Interviewer: A lone proline sits in a loop between helical stretches of our site, on a polymerase beta nucleotidyltransferase domain-containing protein from unclassified Bacteroidota.

The target sequence is: MEKRIFKKINTMNQEDENLDTIRMAASLSLPNIGIILFGSRAGNNARSYSDYDLLIVVKDTMETTAKMRYKQLLRKILAKSGIMSDIFIESEEEIKIKSQLPGHIIKIAINEGIRI

The starting nanobody is: QVQLVESGGGSVQAGGSLRLSCAASGNTDSVKAYGWFRQGPGKEREGVASIISQVDITYYTDSVKGRFTISQDNAKNTIYLQMNSLKPEDTAMYFCAGMERINGNLLSVGGYRYWGRGTQVTVSS

Here is the predicted structure of the unmutated complex.
Amino acid sequence: MEKRIFKKINTMNQEDENLDTIRMAASLSLPNIGIILFGSRAGNNARSYSDYDLLIVVKDTMETTAKMRYKQLLRKILAKSGIMSDIFIESEEEIKIKSQLPGHIIKIAINEGIRI
Amino acid sequence: QVQLVESGGGSVQAGGSLRLSCAASGNTDSVKAYGWFRQGPGKEREGVASIISQVDITYYTDSVKGRFTISQDNAKNTIYLQMNSLKPEDTAMYFCAGMERINGNLLSVGGYRYWGRGTQVTVSS
């Protein structure tokens, strides 16, 4: 019993540390962001090798080049901490539009994700 | 499975303000968007404002932009409509509604599964 409880506590602590790392890294160069975790990591039976699917919600629409630089940097920072990620960056206005499109990944993130 | 109860309606003079509340209960985790709708005498029910629960992204019909504000307090499972600069044209029964999956226009009635009984707002000139 103690060994099983200790292992569960350690697993929860690692996931909490990963989420803290994600929050800190995502906020380094962008103020006032929201973060939605979706995909398998948002569900109950996430596999440890699964990517963290992340929707970064920003106030103002970013230029495509700026989005690409931010995604590359964030992905690199997270990878150094052992966190594999797929990153989507959308402004509030972009989410307003895309959340109404059939089959769009942003709709999946909003319907199935959790805010971290 | 979700019950919605509106409150805060009443009578007010033109230019006045009212704050509507919608208390949500039951399986509220299943609700992904809330909306306020209104129906005037002899008119069809129309969308006023809506909010995507997880991200606080809001939508407004043109006639209320700048005057009405939808908001939510997730800890209280309550959705609000702050109505400022009220006009006689705003007189209607106001309904709170909940949508389980975002699929389509958030100001259209068609996607909303859960509905309250409504609260009356009357704006006199």

How should we read what follows?

Designer: Every structure and outcome here is a computed prediction, not an experimental measurement. Numbering is sequential along each chain, with no antibody scheme. The starting nanobody has no reliable pose on the target.

Interviewer: What happens with p.Asn103Tyr and p.Asn105Phe, in the binder's CDR3 loop?

Designer: This candidate is predicted to bind worse than the start. Two small amides become aromatic rings, but neither design docks convincingly, so contacts cannot explain the drop.

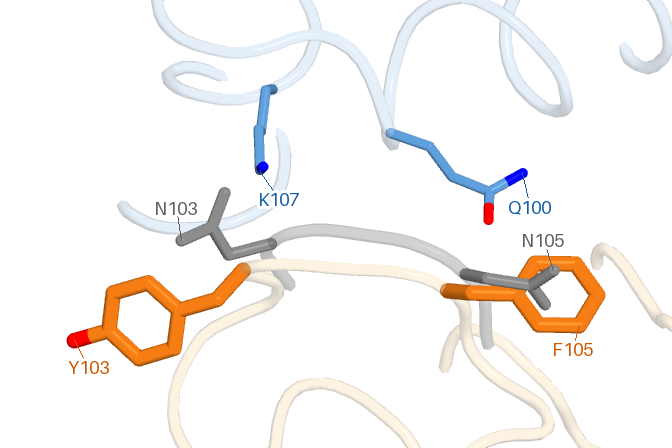
Mutations p.Asn103Tyr and p.Asn105Phe, with old side chains gray, new ones orange, and target Gln100 and Lys107 blue. Throughout, dashed lines are the polar contacts of just the one model drawn; the text counts only contacts that most of the models share.

Interviewer: And p.Ile52Asn in CDR2 with p.Gly104Val in CDR3?

Designer: A weaker binder than the start is expected. One position turns polar and the other loses glycine's flexibility, still without a dependable pose to interpret.

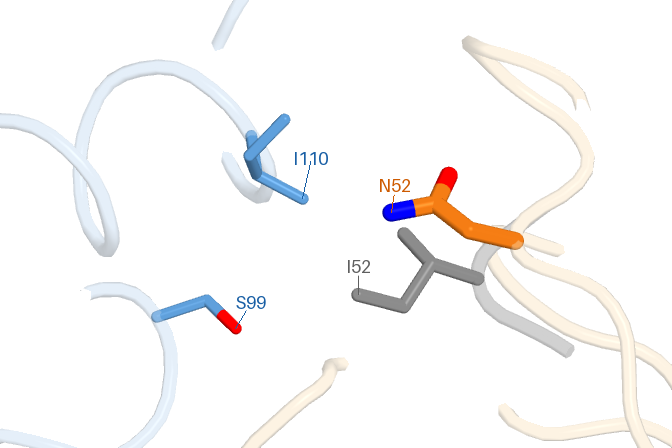
Mutation p.Ile52Asn with target Ser99 and Ile110.

Interviewer: What about p.Lys32Ser in CDR1 with p.Leu106Tyr in CDR3?

Designer: Predicted binding is again worse. Removing a charge and adding a ring leaves the placement unresolved, and the start remains the running best.

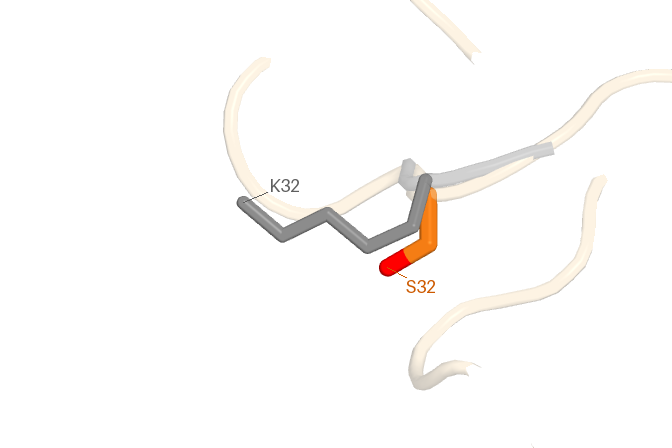
Mutation p.Lys32Ser, with the old binder laid onto the new pose and no target residue near enough to draw.

Interviewer: How about p.Gln54Ile in CDR2 with p.Gly110Ser in CDR3?

Designer: This candidate is predicted to bind far better, and both mutations carry forward in the new running best. A defined pose appears, with binder Ile54 nestled against target Ile36, Ile110, Gly113 and Ile114. That largely nonpolar patch plausibly suits a hydrocarbon better than glutamine's amide, which is costly to bury without hydrogen-bond partners. Binder Ser110 makes no lasting target contact, although the pairing prevents crediting Ile54 alone.

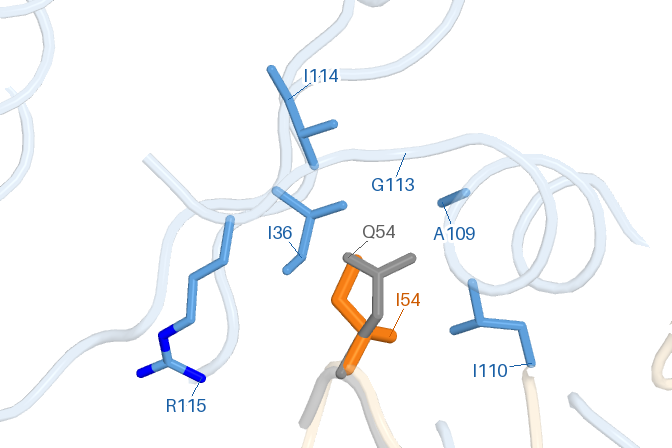
Mutation p.Gln54Ile with target Ile36, Ile110, Gly113 and Ile114.

Interviewer: From there, what do p.Asn103Pro and p.Asn105Asp do in CDR3?

Designer: They are expected to make a much weaker binder. In the running best, Asn103 hydrogen-bonds to target Lys107, whereas proline only grazes that lysine and target Ser99. Binder position 105 also loses its faint contact with target Gln100. The missing hydrogen bond may contribute, but neither mutation is isolated.

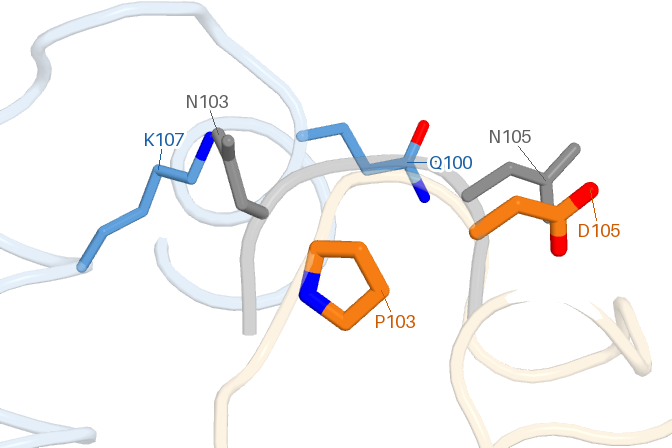
Mutations p.Asn103Pro and p.Asn105Asp with target Gln100 and Lys107.

Interviewer: What of p.Lys32Tyr in CDR1 with p.Ile52Leu in CDR2?

Designer: That candidate is predicted to bind far worse. Binder Tyr32 keeps lysine's hydrogen bond to the backbone of target Asn111, but Leu52 only skims target Ile110, where isoleucine packed. Binder Asn103 also loses its bond to target Lys107. New contacts from binder Val55 and Ile102 apparently fail to compensate.

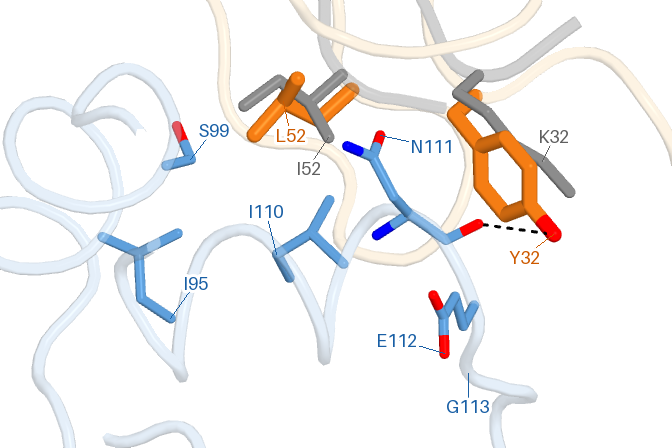
Mutations p.Lys32Tyr and p.Ile52Leu with target Ile95, Ser99, Ile110 and Asn111.

Interviewer: And p.Lys32Arg paired with p.Asn105Asp?

Designer: Predicted binding is essentially unchanged, so the running best stays. Arginine offers more hydrogen-bond donors than lysine, and here reaches the target backbone at Ile110, Asn111 and Gly113. However, binder Ile52 stops packing against target Ile110, and position 105 no longer brushes target Gln100. The gains and losses may cancel.

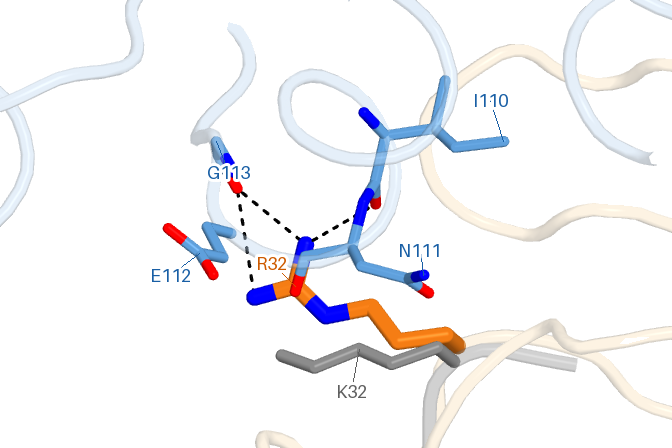
Mutation p.Lys32Arg with target Ile110, Asn111, Glu112 and Gly113.

Interviewer: What comes of p.Thr58Gln in CDR2 with p.Arg101Trp in CDR3?

Designer: A far weaker binder is expected, with no trustworthy pose left. In the running best, Thr58 bonds through its backbone to target Lys96, while Arg101 rests against target Asn111 and forms a salt bridge with target Glu112. Tryptophan cannot supply that charge, a possible cause, though the glutamine may share responsibility.

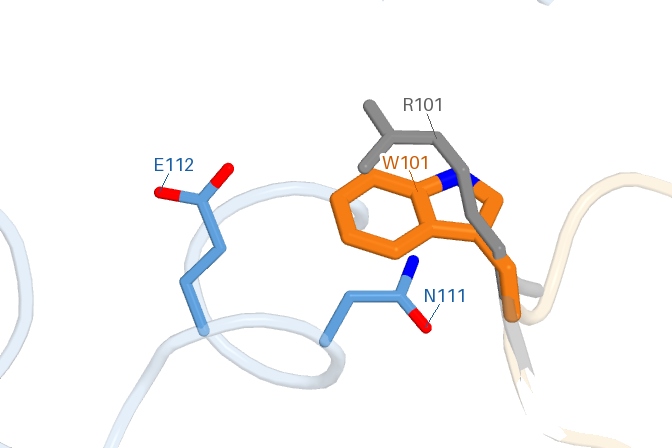
Mutation p.Arg101Trp with target Asn111 and Glu112.

Interviewer: And p.Thr58Tyr on its own?

Designer: It is predicted to bind worse. The hydrogen bond to target Lys96 survives, since it uses the binder's backbone. The contacts do not explain why threonine is preferred to the larger ring.

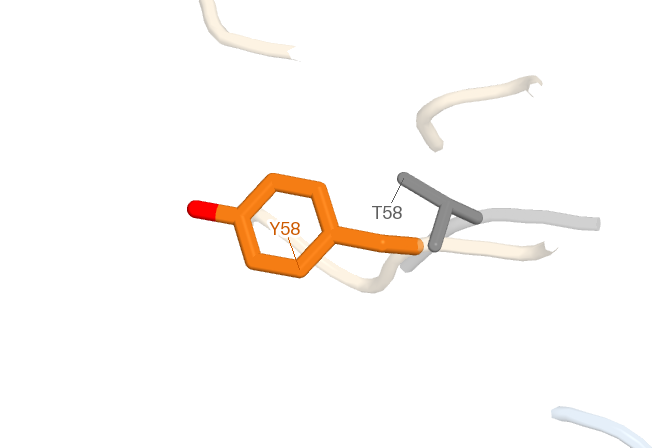
Mutation p.Thr58Tyr, with no target residue near enough to draw.

Interviewer: How does p.Ile54Leu fare in CDR2?

Designer: It is expected to bind about as well, and isoleucine stays. Leucine covers the same target patch of Ile36, Ile110, Gly113 and Ile114, adding a backbone hydrogen bond to target Arg115, while binder Leu106 settles against target Gln100. The patch seems to accept either aliphatic shape, and extra contacts need not improve a prediction.

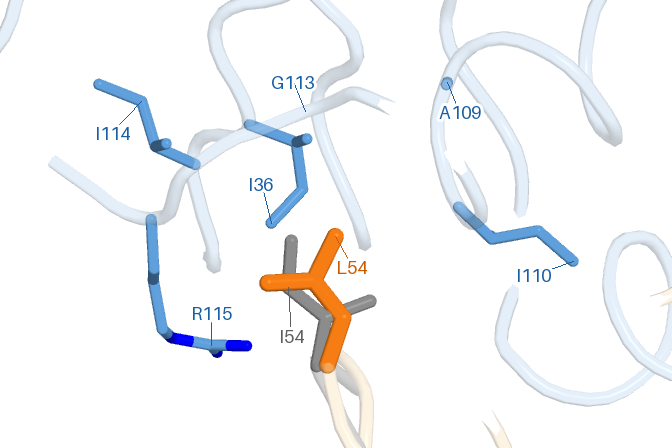
Mutation p.Ile54Leu with target Ile36, Ile110, Ile114 and Arg115.

Interviewer: What about p.Ile54Tyr together with p.Ile102Thr in CDR3?

Designer: Binding is predicted to be far worse, and the pose becomes uncertain. Both binder isoleucines had packed against target Ile110, with Ile102 also bonding through its backbone to target Asn111. Tyrosine may be too bulky for the nonpolar patch, threonine may be too polar for its place, or both.

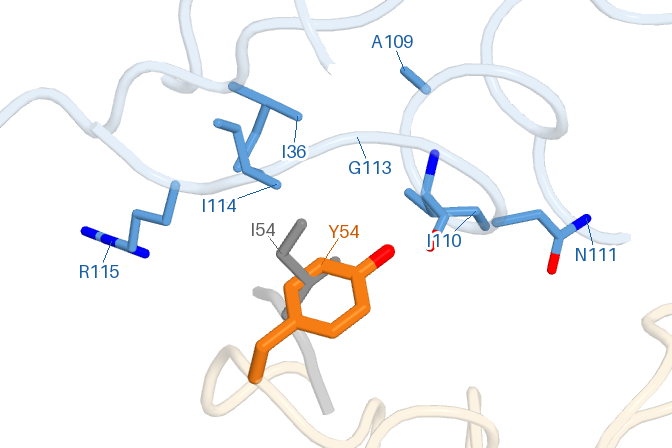
Mutation p.Ile54Tyr, laid onto the earlier design's pose, with target Ile36, Ile110, Gly113 and Ile114.

Interviewer: And p.Ile57Val in CDR2 with p.Asn103Pro?

Designer: This candidate is expected to be a weaker binder. Like isoleucine, binder Val57 lies against target Glu92, Ile95 and Lys96, on a helix. Binder Pro103 still hydrogen-bonds to target Lys107, through its backbone. Valine may fill the space less fully, or proline may constrain the loop, but such similar contacts leave the cause open.

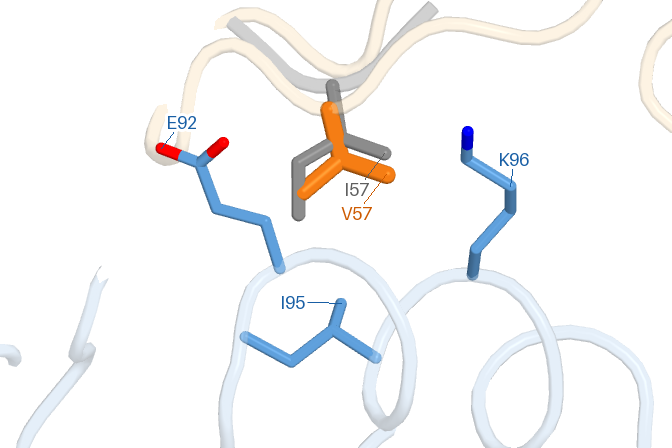
Mutation p.Ile57Val with target Glu92, Ile95 and Lys96.

Interviewer: What happens when p.Asn103Pro comes with its neighbour p.Gly104Asp?

Designer: The pair is predicted to bind better and joins the running best. Binder Gly104 only brushed target Ser99 and Gln100, whereas aspartate forms a salt bridge with target Lys107. That charge pairing plausibly replaces the hydrogen bond lost with binder Asn103, though proline may help position it. Elsewhere, binder Ile54, Tyr59 and Ile102 gain packing against target Arg115, Gln100 and Lys107, respectively. Binder Lys32 loses its hold on target Asn111, as does binder Ile52 on target Ile110.

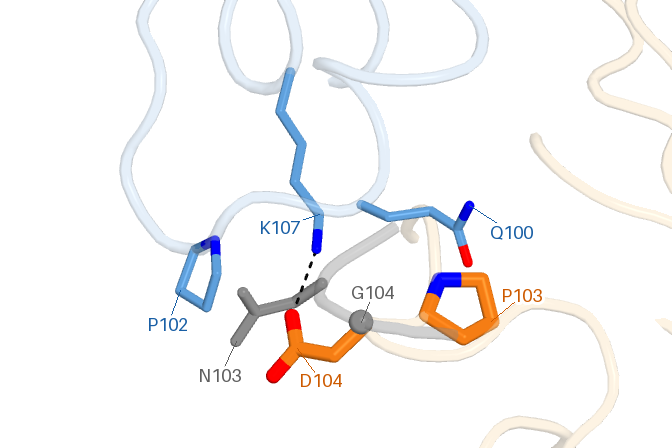
Mutations p.Gly104Asp and p.Asn103Pro with target Gln100, Pro102 and Lys107.

Interviewer: On that background, what does p.Ile102Val do?

Designer: A stronger binder is expected, so valine carries forward. It keeps the backbone hydrogen bonds to target Lys107 and Asn111, and still packs against both and Ser99, but no longer against target Ile110. Binder Asp104 now meets the target's loop proline, Pro102, while binder Ile54 stops packing against target Arg115. The smaller side chain perhaps lets CDR3 sit more comfortably.

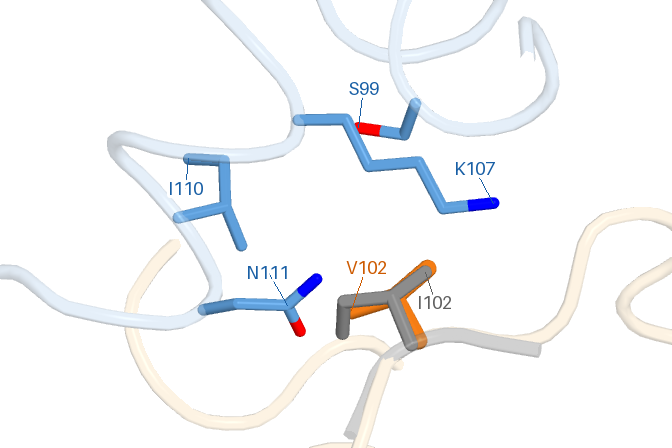
Mutation p.Ile102Val with target Ser99, Lys107, Ile110 and Asn111.

Interviewer: And p.Lys32Gln in CDR1 with p.Tyr59Trp in CDR2?

Designer: Together they are predicted to bind worse. Binder Gln32 packs against target Asn111, which lysine only grazed. Tryptophan stays against target Lys96 but lacks tyrosine's hydrogen bond to that residue's backbone and its packing against target Gln100. Binder Asp104 also loses its packing with target Pro102. Losing tyrosine's hydroxyl may matter, though the mutations cannot be separated.

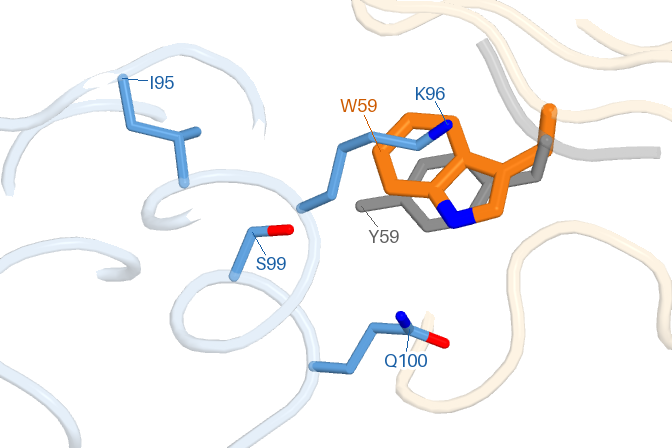
Mutation p.Tyr59Trp with target Ile95, Lys96, Ser99 and Gln100.

Interviewer: Which design is best overall?

Designer: The one carrying p.Gln54Ile, p.Ile102Val, p.Asn103Pro, p.Gly104Asp and p.Gly110Ser. It is predicted to bind far better than the start, with a confidently modelled interface.

Its sequence is: QVQLVESGGGSVQAGGSLRLSCAASGNTDSVKAYGWFRQGPGKEREGVASIISIVDITYYTDSVKGRFTISQDNAKNTIYLQMNSLKPEDTAMYFCAGMERVPDNLLSVSGYRYWGRGTQVTVSS

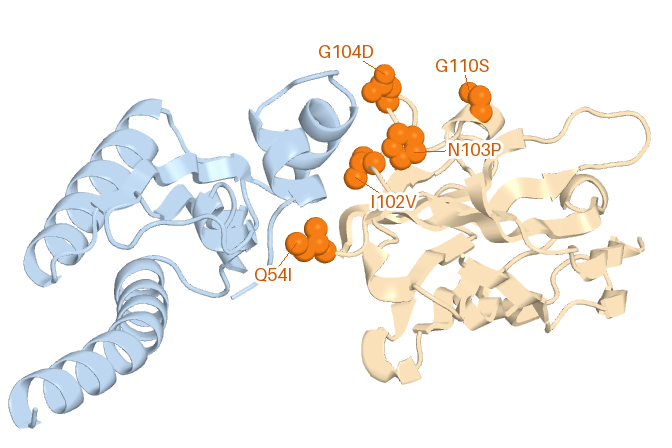
The whole final complex, with the target pale blue, the binder pale orange, and side chains that differ from the start as orange spheres.

Interviewer: So what does this target want from a binder?

Designer: The predictions favor an interface carried by CDR2 and CDR3. In CDR2, that means isoleucine or leucine at 54 for the target's Ile36, Ile110 and Ile114, with binder Val55 alongside. Binder Ile57 lies against the helix, while the Thr58 backbone and Tyr59 hydrogen-bond to target Lys96.

In CDR3, they favor Arg101 against target Asn111, a compact valine at 102, an acidic side chain at 104 facing target Lys107 with proline before it, and Leu106 against target Gln100.

They disfavor tyrosine at binder position 58. With less certainty, because these mutations come in pairs, they also argue against tyrosine at 54, valine at 57, tryptophan at 59 or 101, threonine at 102, and proline at 103 without the neighbouring aspartate at 104.